# Refining a minibinder against a DUF4783 domain-containing protein

The target is a DUF4783 domain-containing protein from a Saprospiraceae bacterium, and the binder is a helical miniprotein of 90 residues.

Target sequence: MRLPLIVVLSIFGLSAQTQGFSNFLDLMRKSDLNSMAEMMDQRMQYCFNDQIEIADKSVVIKALKAFLDRNVPKSIQPVHKGNSKGDDSSFTIATMESLNGRKYRIYLYGEAVHSKFLIKELRIDPL

Starting binder: DEEEKEKEEALDLAKFFVSWLKSISEEYSESQVKRFRLLIDSFAEKVGKLEGKELVKEVKEKVEDKKKAKELKEKVKEYFEERFGEKLEV

The predicted pose of the binder on its target:
């Protein structure tokens, strides 16, 4: 008749806690911009084509949409990673090949803040 | 050869690190200091040599002074050119 509130919250909490660079790169392969935005911090540092900016994630998502529209991913492969346990921070670097034949380096930086892993920096450089 | 492939990976990471340093603003934030430390530590791990550890120590000490980010680019560039025999693009 009534479900315990605790049981319902436990089920939702467990399924919502898994995040990571692998998930973000999968979403990028699919151009799932809305789900990517859920993994981003509200204020992002981003750099496309050597132009570094700090902006709301909506600006970053718009720029990322424009990029992915012109560069449909053929493959995205992680090539470097690093993490710091003391600062709960990590990065990954991936190589992307576009269907148009162009290649890019993708840099992602993230931090775990209060049990939530958030992407705080995105950089895309031509190779 | 594994040794040549490891050298290529370290050089690739070094090129990224120098590129990242070029785009840093003149004033470091606390968050940018964290990112810098993470990148230089990951590079030092790739090199794995005493020489890399000395560079990392020096860079970390200067990064705690928020005004030193641009000065560090040239030192890192010189280290990589000396270590790998290849110029890093500005």
């Amino acid at each position: 008749m009534r479900l315990p509130l605790i049981v319902v919250l436990s089920i939702f909490g467990l399924s919502a806690q898994t995040q990571g660079f692998s998930n973000f790169l999968d979403l990028m392969r699919k151009s799932d911009l809305n789900s990517m935005a859920e993994m981003m911090d509200q204020r992002m540092q981003y750099c496309f084509n050597d132009q570094i900016e700090i902006a709301d994630k909506s600006v970053v998502i718009k720029a990322l949409k424009a990029f992915l529209d012109r560069n449909v991913p053929k493959s995205i492969q992680p090539v470097h990673k690093g993490n710091s346990k003391g600062d709960d921070s990590s990065f990954t670097i991936a190589t992307m090949e576009s269907l148009n034949g162009r290649k890019y380096r993708i840099y992602l930086y993230g931090e775990a803040v209060h049990s939530k892993f958030l992407i705080k920096e995105l950089r895309i450089d031509p190779l | 050869d594994e040794e040549e492939k490891e050298k290529e990976e370290a050089l690739d990471l070094a090129k990224f690190f120098v590129s990242w340093l070029k785009s840093i603003s003149e004033e470091y934030s606390e968050s940018q200091v964290k990112r810098f430390r993470l990148l230089i530590d990951s590079f030092a791990e790739k090199v794995g040599k005493l020489e890399g550890k000395e560079l990392v120590k020096e860079v970390k000490e200067k990064v705690e002074d928020k005004k030193k980010a641009k000065e560090l680019k040239e030192k890192v560039k010189e280290y990589f050119e000396e270590r790998f025999g290849e110029k890093l693009e500005v």

All structures and effects here come from computational prediction, and none has been confirmed by experiment.

The binder lays its first two helices across the target's strands. On helix 1, D12 pairs with target R105, and F16 rests against target I93, R105, Y107 and R123. On helix 2, K34 and R35 form salt bridges with target E111 and E121, while L38, L39 and S42 gather around target F91.

Each variant is built from and compared with the reference, meaning the best design so far.

## W20L and S23F

In helix 1, W20 hydrogen-bonds to target E121. In the following loop, S23 touches target I52 and hydrogen-bonds to target R123. Replacing both is predicted to impair binding severely, and no reliable pose emerges. Neither new side chain can make those hydrogen bonds, which may explain the loss.

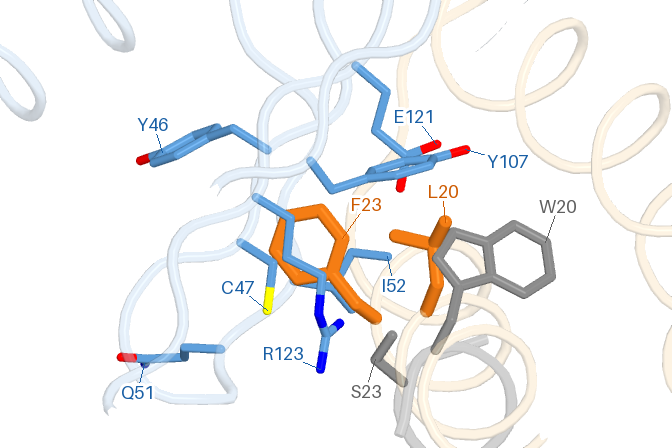
W20L and S23F overlaid on the reference pose, with old side chains in gray, new ones in orange and target residues, including I52, E121 and R123, in blue. Here and below, any dashes link polar atoms that lie close in one sampled model; only those that persist from model to model count as bonds in the text.

## L38A and L39F

Both helix 2 leucines touch target F91, and L38 also reaches target N83, S84, S89, S90 and Y109. This variant is predicted to impair binding. Its placement is uncertain, but alanine may be too small to cover that broad patch.

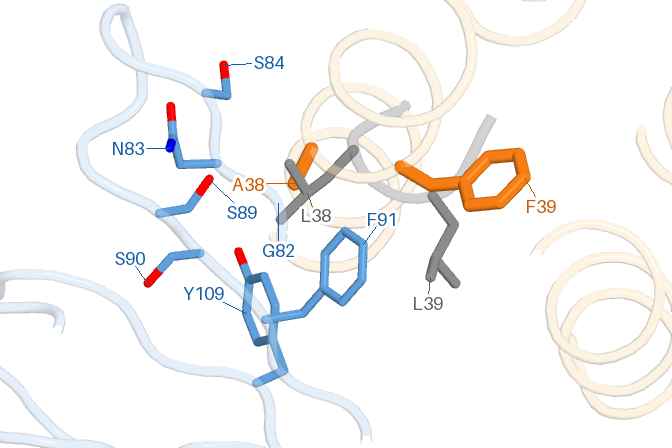
L38A and L39F near target N83, S84, F91 and Y109.

## L38P and Y79F

Proline now replaces L38 on the same patch, while Y79, in helix 4 and without steady target contact, loses its hydroxyl. Together the changes are predicted to improve binding, and the variant becomes the reference.

P38 keeps all of leucine's partners. Binder Y28 gains contacts with target I52 and R123, and binder Q32 with target Q45, although binder S19 and W20 lose hydrogen bonds. Proline often strains a helix, but here its compact ring may let the binder settle differently. A contribution from Y79F cannot be excluded.

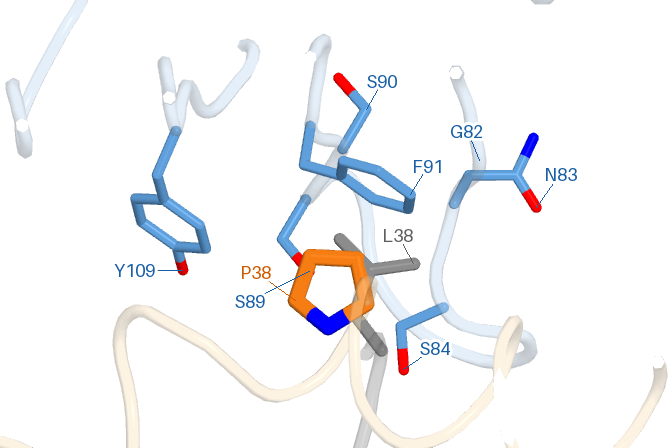
L38P beside target N83, S84, F91 and Y109.

## Q32K and L39N

On helix 2, Q32 meets target Q45 and I52, and L39 now lies against target F91 and Y107. The pair of changes is predicted to impair binding sharply, leaving no dependable pose. Polar asparagine probably suits those aromatic rings poorly, though the added lysine could also matter.

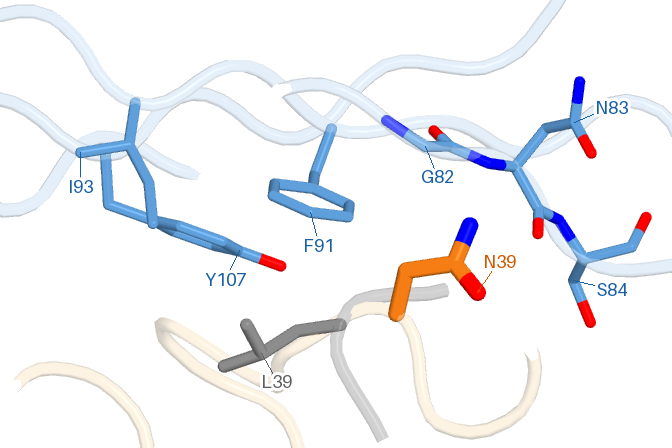
L39N overlaid on the reference pose near target F91, I93 and Y107.

## E9M and S42N

E9 in helix 1 only grazes target H80, while S42 in helix 2 sits on target F91. Changing both is predicted to impair binding greatly. The binder cannot be placed with confidence, so crowding of that ring by the larger asparagine is only a possibility.

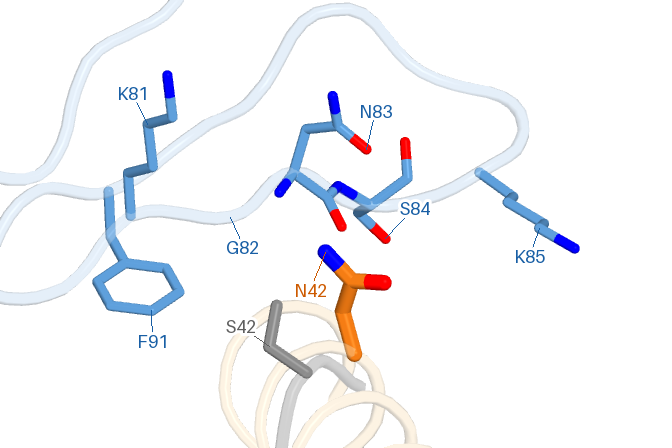
S42N overlaid on the reference pose near target G82, N83 and F91.

## Q32S and S42D

This variant shortens Q32, beside target Q45 and I52, and replaces S42, on target F91, with an acid. It is predicted to impair binding heavily, and its pose is unresolved. Burying a charge against a nonpolar ring would be costly, and serine may lack glutamine's reach.

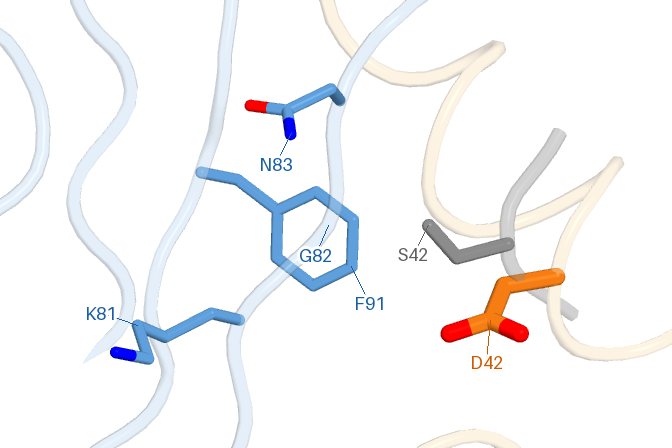
S42D beside target K81, G82, N83 and F91.

## R35V and L39F

In the reference, R35 lies along target Y109, K120 and E121, and L39 touches target F91 and Y107. Predicted binding is about the same after both changes, so neither is kept.

V35 retains target Y109 and E121 but loses target K120, while F39 adds target I93. A gain at one position may offset a loss at the other, or both changes may be neutral.

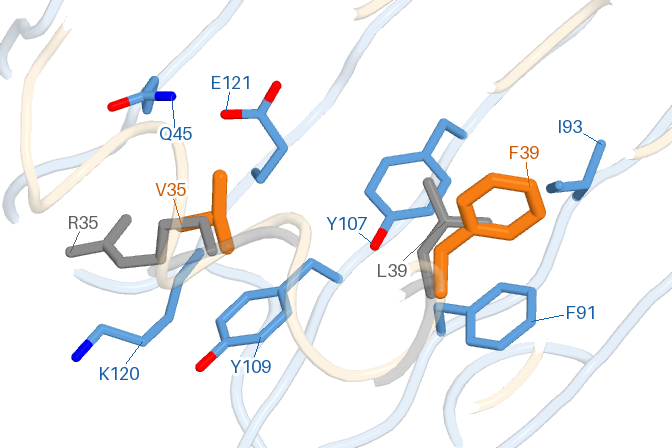
R35V and L39F among target F91, I93, Y107, Y109 and E121.

## E9L and L39I

Leucine replaces E9, at the edge of target H80, and isoleucine replaces L39, on target F91 and Y107. The combination is predicted to impair binding severely, with no trustworthy pose. Isoleucine branches next to the backbone and may fit poorly, but the loss of E9 could equally be responsible.

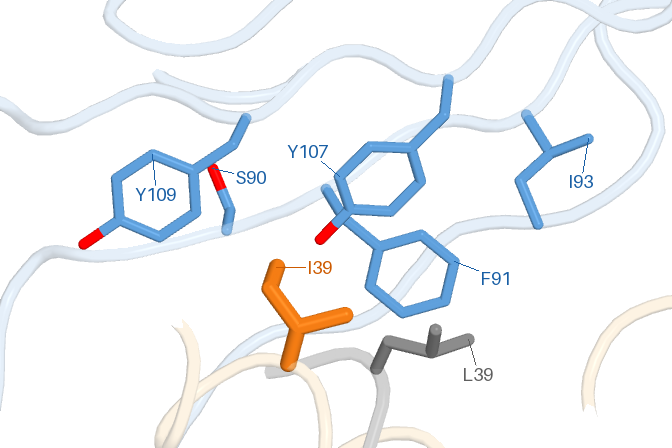
L39I overlaid on the reference pose near target F91, I93 and Y107.

## K15R and S25P

Neither K15 in helix 1 nor S25 in the following loop contacts the target steadily. These changes are predicted to improve binding, and both pass into the new reference.

R15 merely brushes target R105, and P25 has no steady partner, so direct contacts explain little. Binder S19 regains hydrogen bonding to target R123, and binder S23 pairs backbones with target I52, while binder Y28 lets go of both. Proline may stiffen the loop in a useful shape.

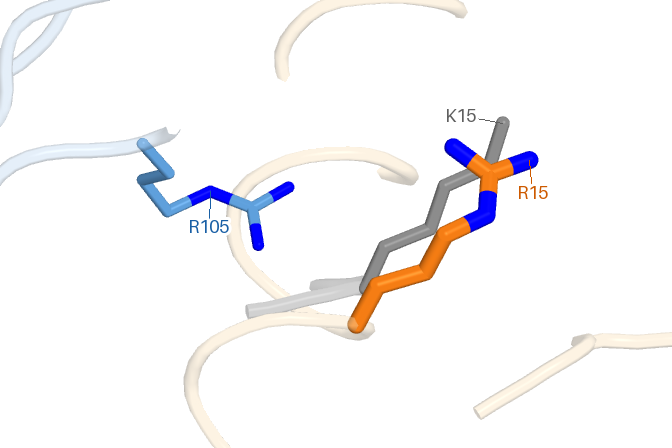
K15R beside target R105.

## W20Y and S42A

By now W20 only skims target I52 and R123, while S42 still rests on target F91. Substituting tyrosine and alanine is predicted to improve binding, making this variant the reference.

Y20 fits against target I52, Y107 and E121 and hydrogen-bonds to that glutamate, with which binder R35 recovers its salt bridge. A42 stays on target F91. Tyrosine seems suited to a site that mixes nonpolar and charged groups, and alanine offers a small, helix-favoring surface, but their contributions cannot be separated.

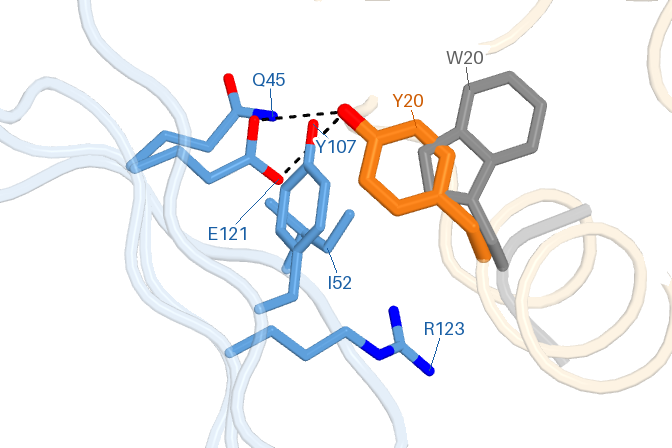
W20Y among target I52, Y107, E121 and R123.

## F16D and R35F

F16 covers target I93, R105, Y107 and R123, and R35 pairs with target E121 while hydrogen-bonding to the backbone of target K120. Exchanging both is predicted to impair binding drastically. No clear pose results, plausibly because a large packing surface and a salt bridge disappear together.

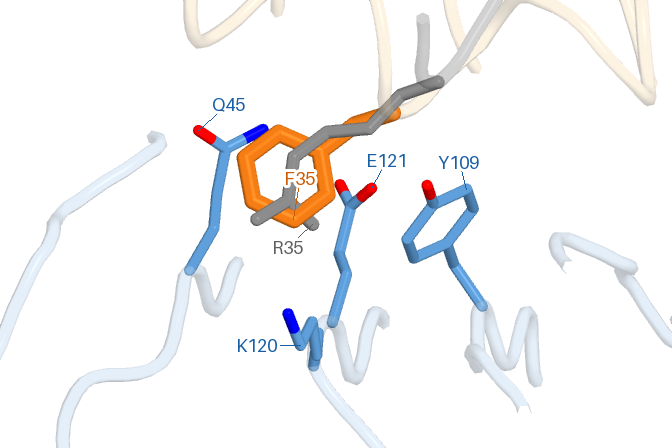
R35F near target Q45, Y109, K120 and E121.

## R15K and R37K

R15 lightly touches target R105, and R37 in helix 2 forms a salt bridge with target D87. Turning both into lysine is predicted to impair binding.

K37 keeps the bridge, but K15 has no steady contact, and binder D12 stops packing against target H80. Together with the earlier K15R variant, this hints that position 15 prefers arginine, although neither variant isolates it.

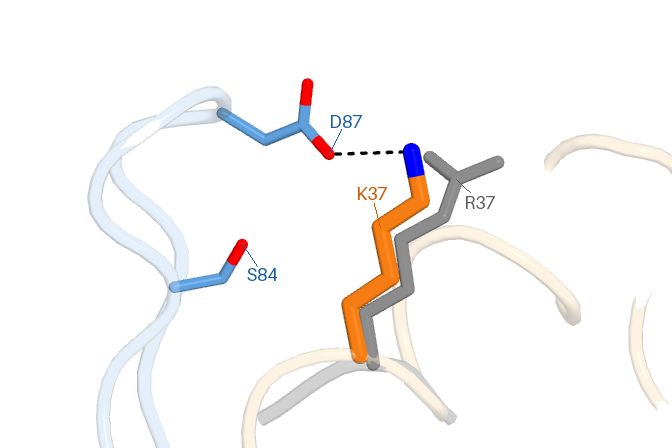
R37K beside target S84 and D87.

## F16D and R35H

Aspartate again replaces F16 on the patch around target I93 and Y107, this time with histidine in place of R35, the partner of target E121. The variant is predicted to impair binding strongly.

D16 forms a salt bridge with target R105 but loses target Y107 and R123. H35 hydrogen-bonds to target Q45 and E121 without a salt bridge. The new polar contacts apparently cannot make up for what is removed.

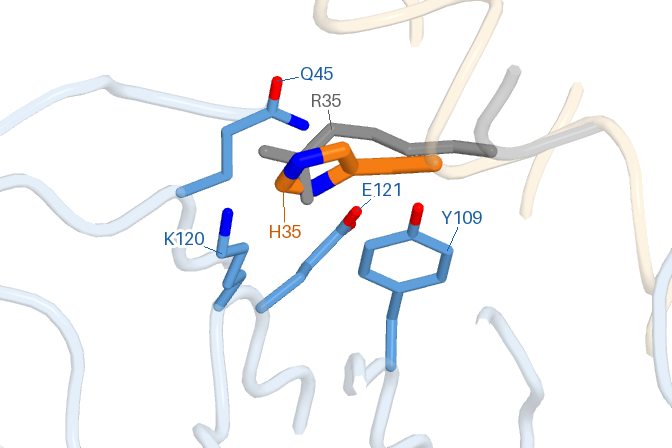
R35H among target Q45, Y109, K120 and E121.

## R37Q and D41E

On helix 2, R37 pairs with target D87, and D41 just reaches target N83 and S84. Changing them leaves predicted binding essentially level, and the reference stands. Q37 gives up the salt bridge, while E41 meets target K85. Either that bridge contributes little or the new contact compensates.

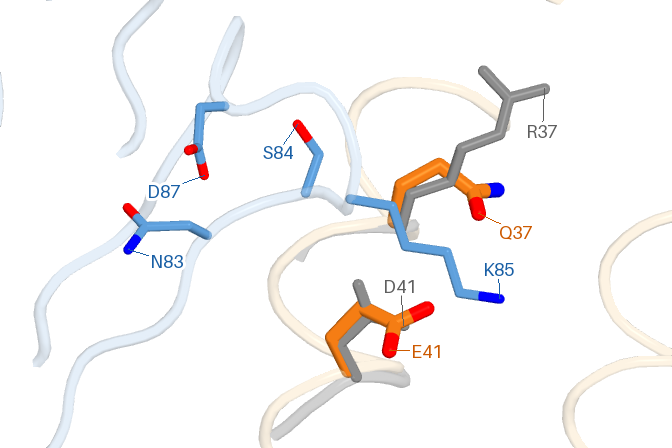
R37Q and D41E near target N83, S84, K85 and D87.

## F16W and R35L

A larger ring replaces F16 beside target I93 and Y107, and leucine replaces R35 opposite target E121. This is predicted to impair binding by a wide margin.

W16 additionally reaches target I106 and D125, while L35 keeps much of arginine's packing but no salt bridge. Touching more residues is no guarantee of a better fit: the ring may be too bulky, or the lost charge may outweigh it.

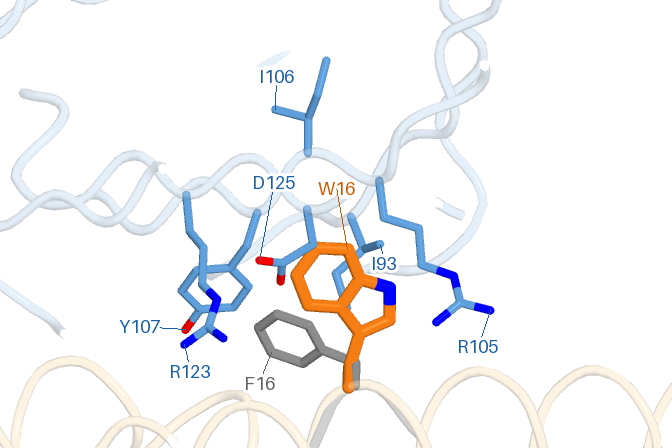
F16W against target I93, R105, I106, Y107, R123 and D125.

## F16Y and L39V

F16, on the same patch, gains a hydroxyl, and L39, on target F91, shrinks to valine. The two changes are predicted to impair binding severely.

Both positions keep their partners, and V39 adds target Y107, but binder Y20 loses its packing against target Y107 and E121. The hydroxyl or valine's branching may shift the helices enough to disturb that neighboring site.

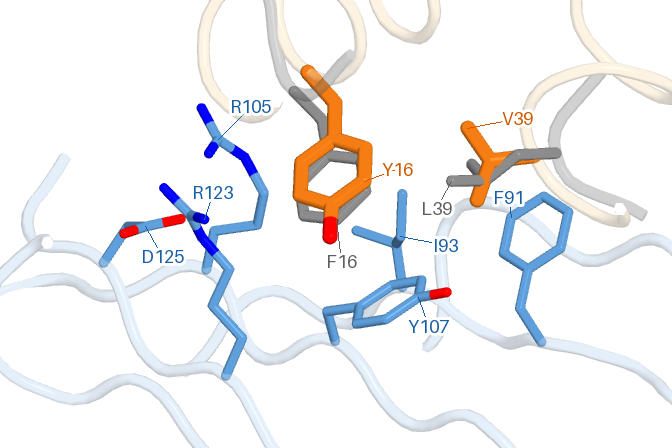
F16Y and L39V near target F91, I93, R105, Y107 and R123.

## F16I and P38L

Isoleucine replaces F16, whose partners include target R123, and P38 returns to leucine on the patch around target F91 and Y109. The result is predicted to impair binding greatly.

L38 touches the same residues as proline, but I16 no longer reaches target R123, and binder D12 loses its hydrogen bond to target H80. Both the missing aromatic ring and the missing proline may contribute.

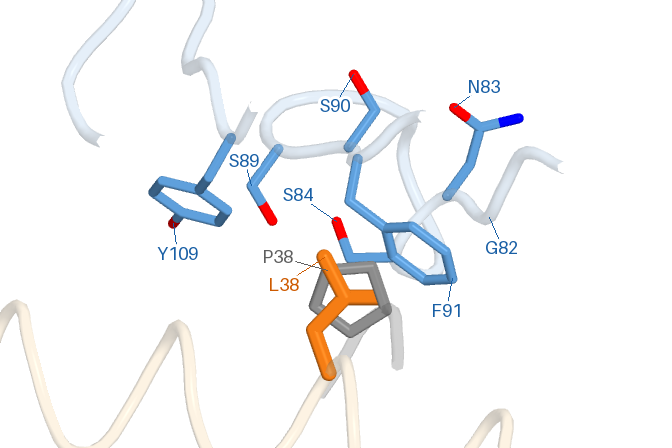
P38L beside target N83, S84, F91 and Y109.

## The final design

The best design carries K15R, W20Y, S25P, L38P, S42A and Y79F. Together they are predicted to improve binding greatly over the start, and the interface is modelled with confidence.

Final binder: DEEEKEKEEALDLARFFVSYLKSIPEEYSESQVKRFRPLIDAFAEKVGKLEGKELVKEVKEKVEDKKKAKELKEKVKEFFEERFGEKLEV

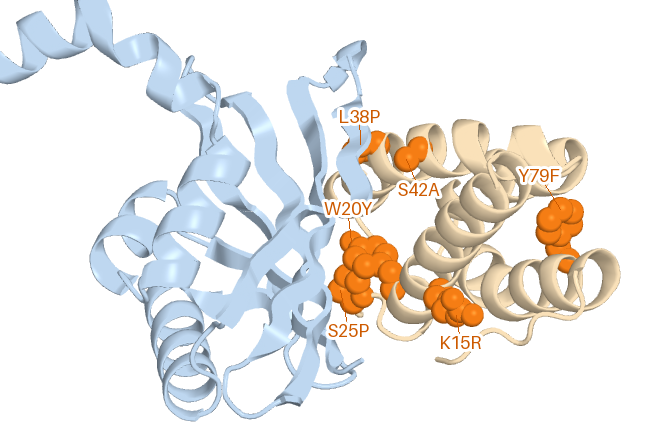
The final complex, with the target in pale blue, the binder in pale orange and side chains that differ from the start as orange spheres.

## What this target wants from a binder

Because the changes come in pairs, preferences at single positions are inferences. On binder helix 1, the predictions favor phenylalanine at 16, spanning target I93, R105, Y107 and R123, and tyrosine at 20, which both packs and hydrogen-bonds to target E121. Binder D12 supplies an acid for target H80 and R105. Arginine at 15 and proline at loop position 25 are favored together.

On binder helix 2, the predictions favor a nonpolar cluster around target F91: proline at 38, leucine or possibly phenylalanine at 39, and alanine at 42. Binder K34, R35 and R37 complement target E111, E121 and D87, though each arginine is replaced in one variant without a net predicted cost.

The predictions argue against replacing binder F16, even with another aromatic residue, against asparagine, isoleucine or valine at 39, and against larger polar or acidic side chains at 42. They also disfavor removing the hydrogen-bonding groups at 20 and 23 together.